# Substitutions in an antibody Fv modelled against DaaF

DaaF is a regulatory protein of the F1845 fimbrial adhesin operon of Escherichia coli. The site on it combined a helix and the loop that follows, part of a second helix, and a pair of strands with their adjoining loops.

Target sequence: MKINKLTLNERKNDILSYFGEINAPCRTSEVAEHLGVSAYQARHYLQCLEKEGKIKRSPVRRGASTLWEISSIPP

Starting Fv: VH: EVQLVQSGAEVKKPGSSVKVSCKASGGTKNFYSISWVRQAPGQGLEWMGAIGRITKKANYAQKFQGRVTITADESTSTAYMELSSLRSEDTAVYYCARKSQYQYALEYWGQGTLVTVSS VL: NFMLTQPHSVSESPGKTVTISCTRSSGSDYAKYLQWYQQRPGSAPTTVIYEGNKRSSGVPDRFSGSIDSSSNSASLTISGLKTEDEADYYCQSTDFINRVMVFGGGTKLTVL

This is the structural model for those sequences.
């Protein structure tokens, strides 16, 4: 089943709102839990937001996992 | 312009509770997180906790875990901090402050609410 | 948890330069999560430096911030000191494990 554009944009906006509330970088798994989706799907949304310049990979390390953070420059 | 307006000063007896409100005005819908920071007379700033406005999930500094409850009412753009089992060392100015979506700095601060705990 | 240690007080004459240090006890500083606040007596704090070295709107360019990773320390530098700079200054960072904000103990700047 293909995800329509409204559903994709709603998920991306949910992620941005979530990051607006968090005081620290987040794992892909934390984003997946917030959205109620698979880690694979959450990573897809995060990569889309990264391409749009809204999210970036954090230099902060907490084990081996990729951490994500909101960009300093608004899109 | 963004404003955070807090409820007025309070005088409380030891063992009681206080609930301070913080209303956001100025029309910002990017108001995603509210922190509470206190400052005892002559002392430094102490972060107590924060709440996300959308998820309504709060997190607290360990020192206050079990005594502080932070809540938010999205419909009125108001956050609340309740501190229970008050002691004289809880006498302080209590600030609310928010970050913007794009920064982690506490960019906007309320005017502060003095809470005095005395017998 | 970690601590942020600041000198309790610093003083310097008008026109001179002062540097206020902020040393993190464990873990690494990251510029994005490092802020400096100014607080004048009777007032709420205001942000002067965010993301380690960026000035907030309206903050004069004589305020600057830096991070020295070798000493795990951040610095706020105020050049061309004015009497209006007399205030308390706090650094602030984040405990990424517990997701809590941590303030330094504060530094009282006196301009003599």
């Amino acid at each position: 089943m293909k995800i329509n554009k409204l559903t994709l944009n709603e998920r991306k906006n949910d992620i941005l709102s979530y990051f607006g509330e968090i005081n620290a970088p987040c794992r892909t798994s934390e984003v997946a839990e917030h959205l109620g989706v698979s880690a694979y799907q959450a990573r897809h949304y995060l990569q889309c937001l990264e391409k749009e310049g809204k999210i970036k990979r954090s230099p902060v390390r907490r084990g081996a996992s990729t951490l994500w953070e909101i960009s300093s420059i608004p899109p | 312009e963004v404003q955070l307006v807090q409820s007025g000063a309070e005088v409380k007896k030891p063992g009681s509770s206080v609930k301070v409100s913080c209303k956001a005005s100025g029309g910002t819908k990017n108001f995603y997180s509210i922190s509470w920071v206190r400052q005892a007379p002559g002392q430094g700033l102490e972060w107590m906790g924060a709440i996300g406005r959308i998820t309504k999930k709060a997190n607290y500094a360990q020192k206050f875990q079990g005594r502080v409850t932070i809540t938010a009412d999205e419909s009125t753009s108001t956050a609340y901090m309740e501190l229970s089992s008050l002691r004289s060392e809880d006498t302080a100015v209590y600030y609310c402050a928010r970050k913007s979506q794009y920064q982690y700095a506490l960019e906007y601060w309320g005017q502060g609410t003095l809470v005095t705990v005395s017998s | 948890n970690f601590m942020l240690t600041q000198p309790h007080s610093v003083s310097e004459s008008p026109g001179k330069t002062v540097t206020i240090s902020c040393t993190r006890s464990s873990g690494s500083d990251y510029a994005k999560y490092l802020q400096w606040y100014q607080q004048r007596p009777g007032s709420a704090p205001t942000t002067v430096i965010y993301e380690g070295n960026k000035r907030s709107s309206g903050v004069p360019d004589r305020f600057s911030g830096s991070i020295d990773s070798s000493s795990n320390s951040a610095s706020l530098t105020i050049s061309g000191l004015k009497t209006e700079d007399e205030a308390d200054y706090y650094c602030q960072s984040t405990d990424f494990i517990n997701r809590v904000m941590v303030f330094g103990g504060g530094t009282k700047l006196t301009v003599l």

All structures and binding outcomes described here were predicted, and none was measured. Binder residues carry H: or L: for the heavy or light chain, while target residues have no prefix. Numbering runs sequentially along each chain and follows no antibody scheme.

In the starting model, the heavy chain covered the helical stretch from L16 to E21, and CDR-H3 also reached N23 and I70. The light chain lay across A24, P25, P59 and V60, with polar contacts to E30, E69 and S72. This design was the initial running best.

## Step 1: L:Y30M

With L:Y30M in CDR-L1, the design ranked worse and was set aside. The tyrosine had rested against P59 and V60, whereas methionine found no lasting partner, and nearby L:K32 lost its hold on E69, I70 and S72. A flat, rigid ring probably suited this proline-valine surface better than a flexible chain did.

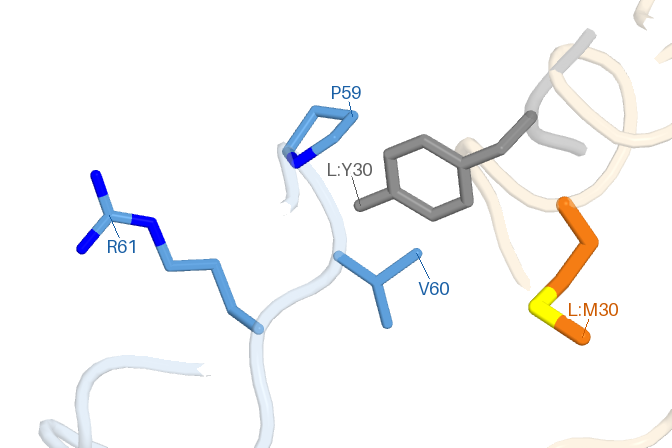
L:Y30M beside P59, V60 and R61, with the old side chain in gray, the new one in orange and target residues in blue. Here and below, any dashes link polar atoms that lie close in one sampled model; some don't hold up in repeat predictions, and the text doesn't count them.

## Step 2: L:K32Y

The CDR-L1 substitution L:K32Y left computed binding about the same and was not kept. Lysine had lain against E69 and hydrogen-bonded to S72 and the I70 backbone, though close to the positive charge of K56. Tyrosine exchanged all of this for contact with V60. Added nonpolar contact and relief from repulsion may have offset the lost bonds.

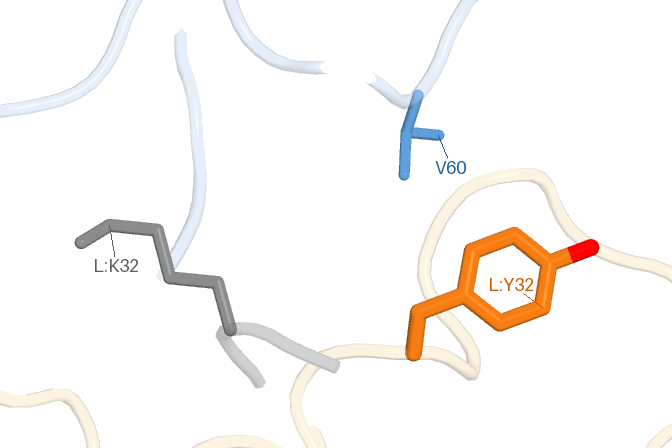
L:K32Y near V60, with the old binder superimposed on the new pose.

## Step 3: H:G52Y

H:G52Y, in CDR-H2, was computed to be unfavorable, so the starting design stood. Glycine had only grazed E21. The tyrosine reached N23 and H:R53 gained a salt bridge to E21, but H:T55 lost its backbone hydrogen bond to that glutamate and H:Y32 left S17 and G20. The extra bulk seems to have disturbed the fit around the helix.

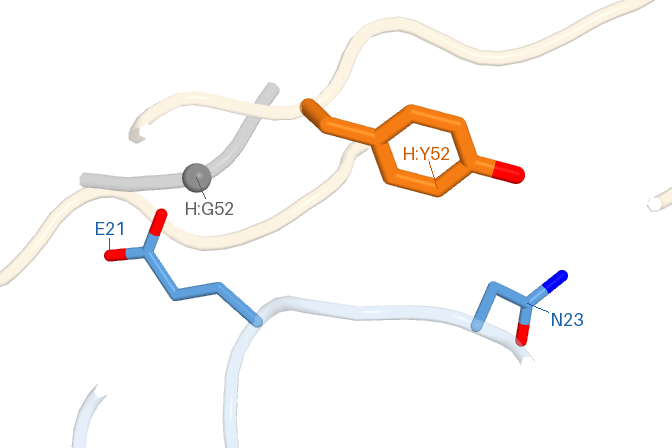
H:G52Y with target residues E21 and N23.

## Step 4: L:N98D

Predicted affinity was higher with L:N98D in CDR-L3, and this became the running best. Neither asparagine nor aspartate made a persistent target contact. Elsewhere, H:Q101 settled against G20 and L:Y30 gained a hydrogen bond to the R61 backbone. An indirect effect on loop shape or charge is possible, but the contacts at this position do not explain the gain.

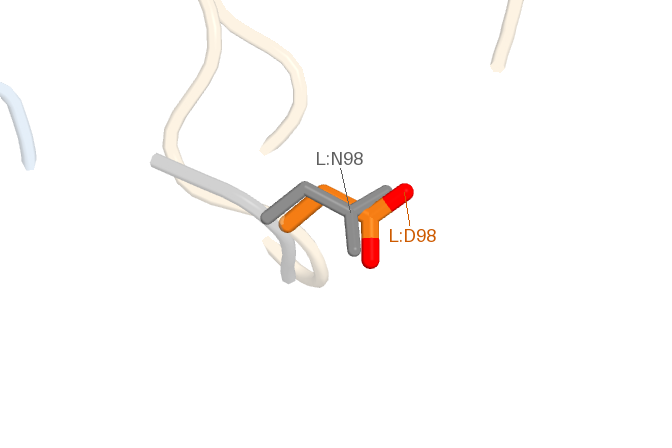
L:N98D, with no target residue near enough to be drawn.

## Step 5: H:Y104I/L:Y30V/L:K32H/L:T94V

The combination H:Y104I/L:Y30V/L:K32H/L:T94V, spread over CDR-H3, CDR-L1 and CDR-L3, ranked far worse and was dropped. L:V30 lost the tyrosine's contacts with P59, V60 and R61. L:H32 moved onto P59 and V60, abandoning the lysine's bonds to I70 and S72. H:I104 still met N23, and L:V94 remained marginal.

The whole pose shifted, with H:F31 replacing H:Y32 against the helix. Losing the L:Y30 ring plausibly contributed, although no single substitution can be blamed.

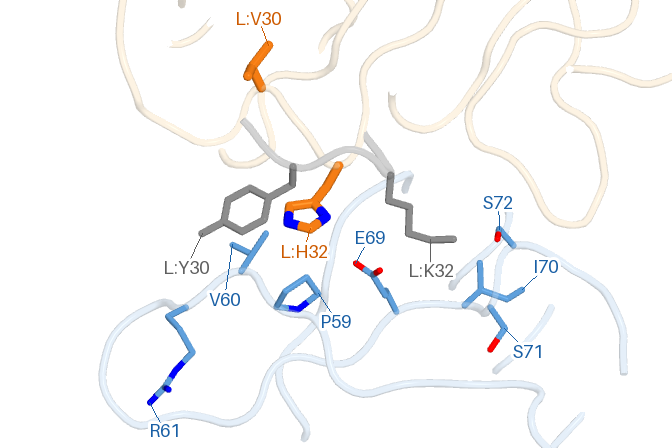
L:K32H and L:Y30V with the target segments P59 to R61 and E69 to S72.

## Step 6: L:Y30L

Computed binding went down with L:Y30L, leaving the running best in place. Leucine kept neither the packing on P59 and V60 nor the bond to the R61 backbone, and L:K32 again came away from E69, I70 and S72. Together with the methionine result, this suggests that hydrophobicity alone could not replace tyrosine's shape and hydroxyl.

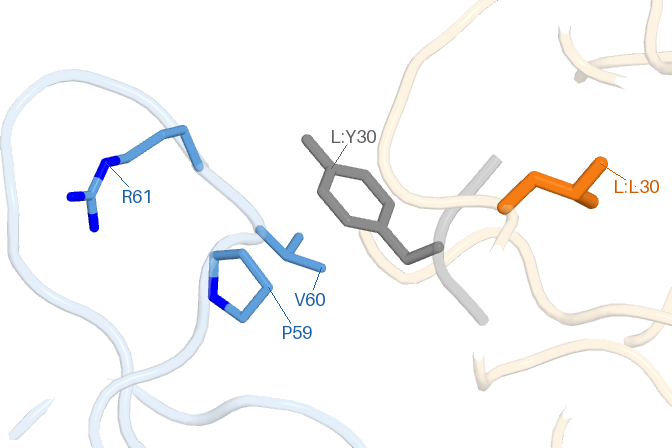
L:Y30L next to P59, V60 and R61.

## Step 7: H:K29Y/H:F31S/H:Q101K/L:M101F

H:K29Y/H:F31S/H:Q101K/L:M101F ranked slightly better, and all four substitutions were carried forward. In CDR-H1, H:Y29 stayed off the target like the lysine before it, while the small H:S31 touched S17 where phenylalanine had made no stable contact. In CDR-H3, H:K101 gave up glutamine's hydrogen bond to the L16 backbone, kept G20 and reached I70. In CDR-L3, L:F101 lay against N23 just as methionine had.

Meanwhile H:Y104 gained a hydrogen bond to E69, and H:Y32 left the helix. The small net gain from these exchanges cannot be assigned to any one substitution.

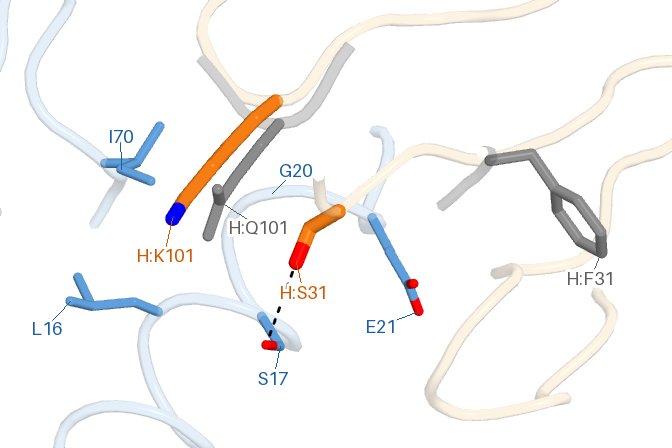
H:Q101K and H:F31S with L16, S17, G20, E21 and I70.

## Step 8: L:R99D

The CDR-L3 charge reversal L:R99D was predicted to be severely damaging and was discarded. Arginine had formed a salt bridge with E30, hydrogen-bonded to Y18 and leaned on A24. Aspartate merely brushed N23, A24 and R62, and H:T55 lost its contacts with Y18 and E21. Although the nearby R62 might seem to invite an acid, pairing a long, positive side chain with E30 apparently mattered more.

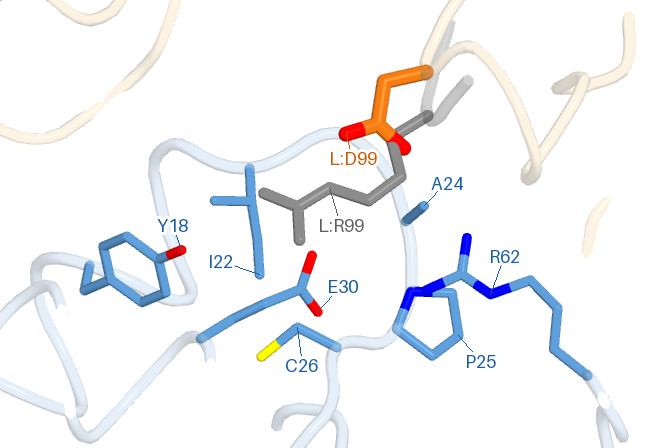
L:R99D among target residues including Y18, A24, E30 and R62.

## Step 9: L:F96V/L:I97S

L:F96V/L:I97S, also in CDR-L3, was predicted to be tolerated, ranking about level with the running best without replacing it. Valine preserved phenylalanine's packing on P25 and V60 and its backbone hydrogen bond to R62. Serine, like isoleucine, hardly reached R62. A smaller nonpolar side chain thus appeared sufficient for the P25 and V60 patch.

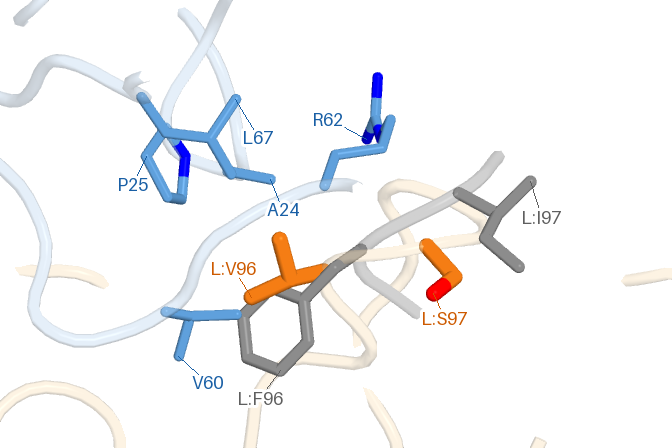
L:F96V/L:I97S with A24, P25, V60, R62 and L67.

## Step 10: L:K32Y

Tried again on the current running best, L:K32Y gave lower predicted affinity and was not adopted. Tyrosine now lay on P59, at the cost of lysine's contact with E69 and hydrogen bond to S72. The heavy chain also rearranged: H:Y32 returned to the helix while H:S31, H:S33 and H:K101 lost contacts there. Since the same substitution was neutral in step 2, its cost seems to have depended on the surrounding sequence.

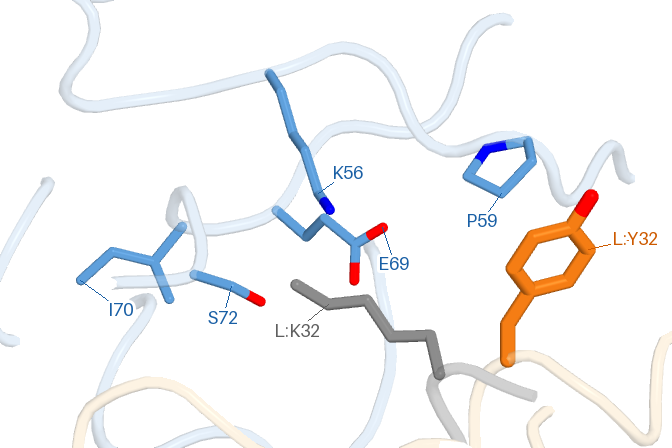
L:K32Y with K56, P59, E69, I70 and S72.

## Step 11: L:F96V/L:R99K

Computed binding was essentially unchanged by L:F96V/L:R99K, and the pair was not retained. Valine again covered P25 and V60, this time without the backbone bond to R62. Lysine lost arginine's bond to Y18, but kept A24 and the E30 salt bridge and bonded to the P25 backbone. Set against step 8, this suggests that positive charge mattered more than arginine's particular shape.

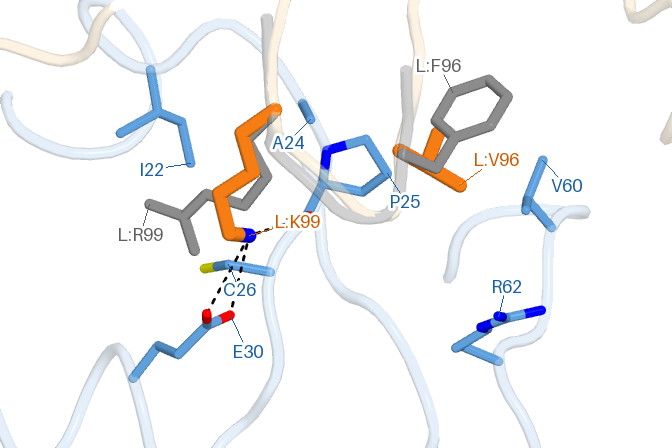
L:F96V/L:R99K near target residues including A24, P25, E30, V60 and R62.

## Step 12: L:Y33V

The design carrying L:Y33V in CDR-L1 ranked worse and went no further. Tyrosine had spanned P25, V60 and E69 while hydrogen-bonding to S58 and E69. Valine only skimmed N23, A24 and P25. It was presumably too short to bridge these parts of the site, and it has no hydroxyl. L:Y30 picked up a bond to E69, evidently without making up the loss.

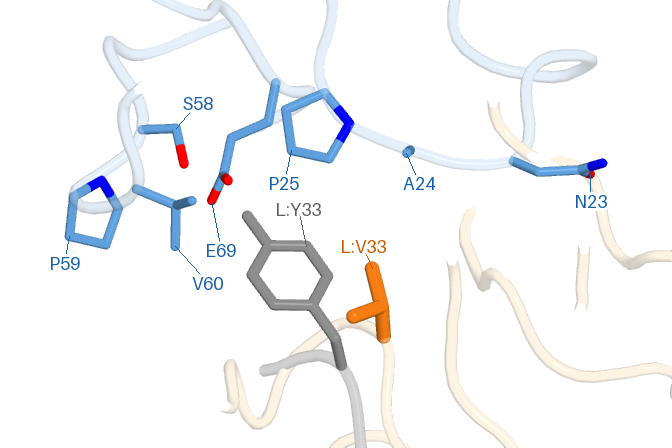
L:Y33V with N23 to P25, S58 to V60, and E69.

## Step 13: H:S100E/L:R99K

H:S100E/L:R99K was predicted to be advantageous and became the running best. In CDR-H3, glutamate had only the glancing contact with G20 that serine had. L:K99 kept A24 and the E30 salt bridge, lost the bond to Y18, and added packing on C26 and a backbone hydrogen bond to N23. Elsewhere, H:S31 gained a hydrogen bond to E21.

The lysine's fit along the target loop may have helped. However, it had brought no gain alongside L:F96V, so this step alone did not separate the two substitutions.

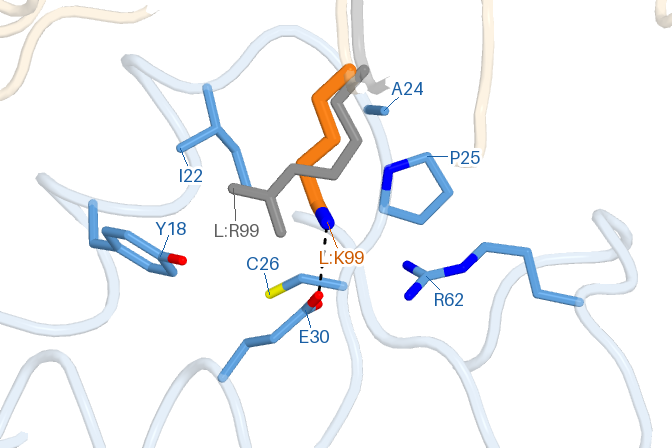
L:R99K among target residues including Y18, A24, C26, E30 and R62.

## Step 14: H:E100G

H:E100G made little difference to predicted affinity, and the running best kept its glutamate. Glycine was just as peripheral, grazing I73 instead of G20. H:Y32 regained the helix as H:S31 and H:R53 lost bonds to E21. The glutamate side chain therefore looked dispensable, which argues against its charge having driven the previous gain.

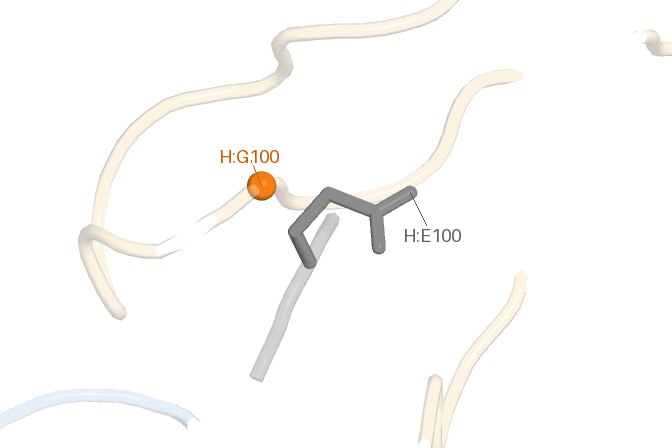
H:E100G, with no target residue within drawing distance.

## Step 15: H:Y29V/H:R53H/H:T55N/L:K99Y

With H:Y29V/H:R53H/H:T55N/L:K99Y, the design ranked far worse and was rejected. No reliable binding arrangement emerged, so the new side chains' contacts cannot be interpreted. Beforehand, H:Y29 had no regular partner, H:R53 and H:T55 in CDR-H2 had hydrogen-bonded to E21, and H:T55 had also touched Y18 and H34. Tyrosine could not reproduce the salt bridge from L:K99 to E30. Disturbing the partners of both glutamates is a plausible cause, but the individual effects are unknown.

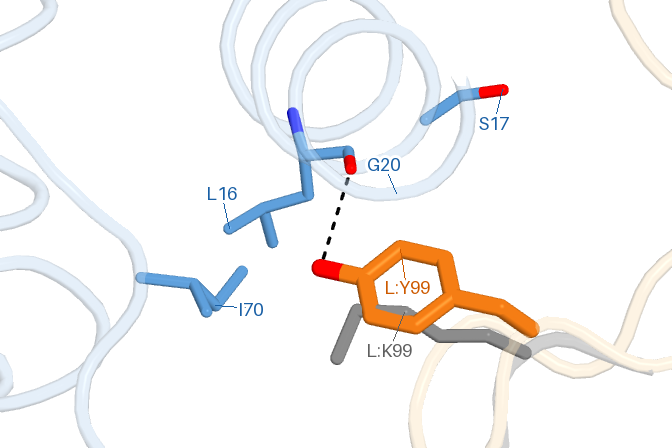
L:K99Y with L16, S17, G20 and I70, the old binder superimposed on the new pose.

## The overall best: H:K29Y/H:F31S/H:S100E/H:Q101K/L:N98D/L:R99K/L:M101F

The design from step 13, which also carried the substitutions of steps 4 and 7, was the overall best. It ranked far better than the start, and its interface was predicted with confidence.

Final Fv: VH: EVQLVQSGAEVKKPGSSVKVSCKASGGTYNSYSISWVRQAPGQGLEWMGAIGRITKKANYAQKFQGRVTITADESTSTAYMELSSLRSEDTAVYYCARKEKYQYALEYWGQGTLVTVSS VL: NFMLTQPHSVSESPGKTVTISCTRSSGSDYAKYLQWYQQRPGSAPTTVIYEGNKRSSGVPDRFSGSIDSSSNSASLTISGLKTEDEADYYCQSTDFIDKVFVFGGGTKLTVL

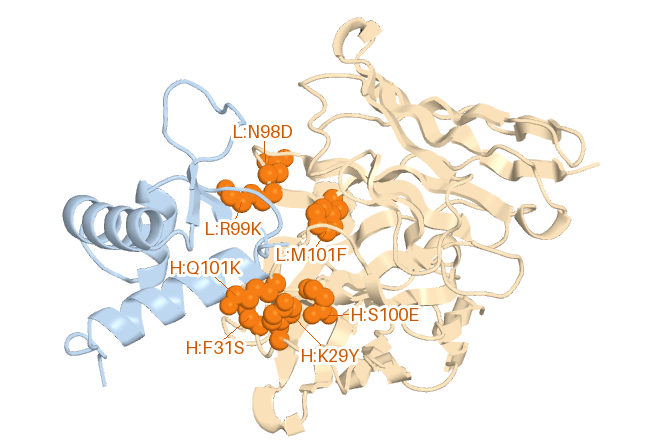
The whole final complex, with the target in pale blue, the binder in pale orange and side chains that differ from the start as orange spheres.

## What DaaF wants from a binder

In CDR-L1, the predictions favor two tyrosines: L:Y30 against the P59 to R61 loop, and L:Y33 covering P25 and V60 while bonding to S58 and E69. L:K32, facing E69 and S72, is a safer choice than tyrosine. In CDR-L3, they favor lysine or arginine at L:99 to pair with E30, and aspartate over asparagine at L:98 despite its lack of direct contact. Either phenylalanine or valine at L:96 can cover P25 and V60.

On the heavy chain, the best model surrounds E21 with hydrogen bonds from the small polar H:S31 and H:T55 and from the CDR-H2 backbone. Lysines and tyrosines of CDR-H3 cover G20, N23, E69 and I70. These roles rest mainly on modelled contacts, since none was tested by a single substitution. The peripheral positions H:100 and L:97 appear more permissive.

The predictions argue against aliphatic replacements for the two CDR-L1 tyrosines, a bulky ring at H:52, and an acidic side chain at L:99 opposite E30.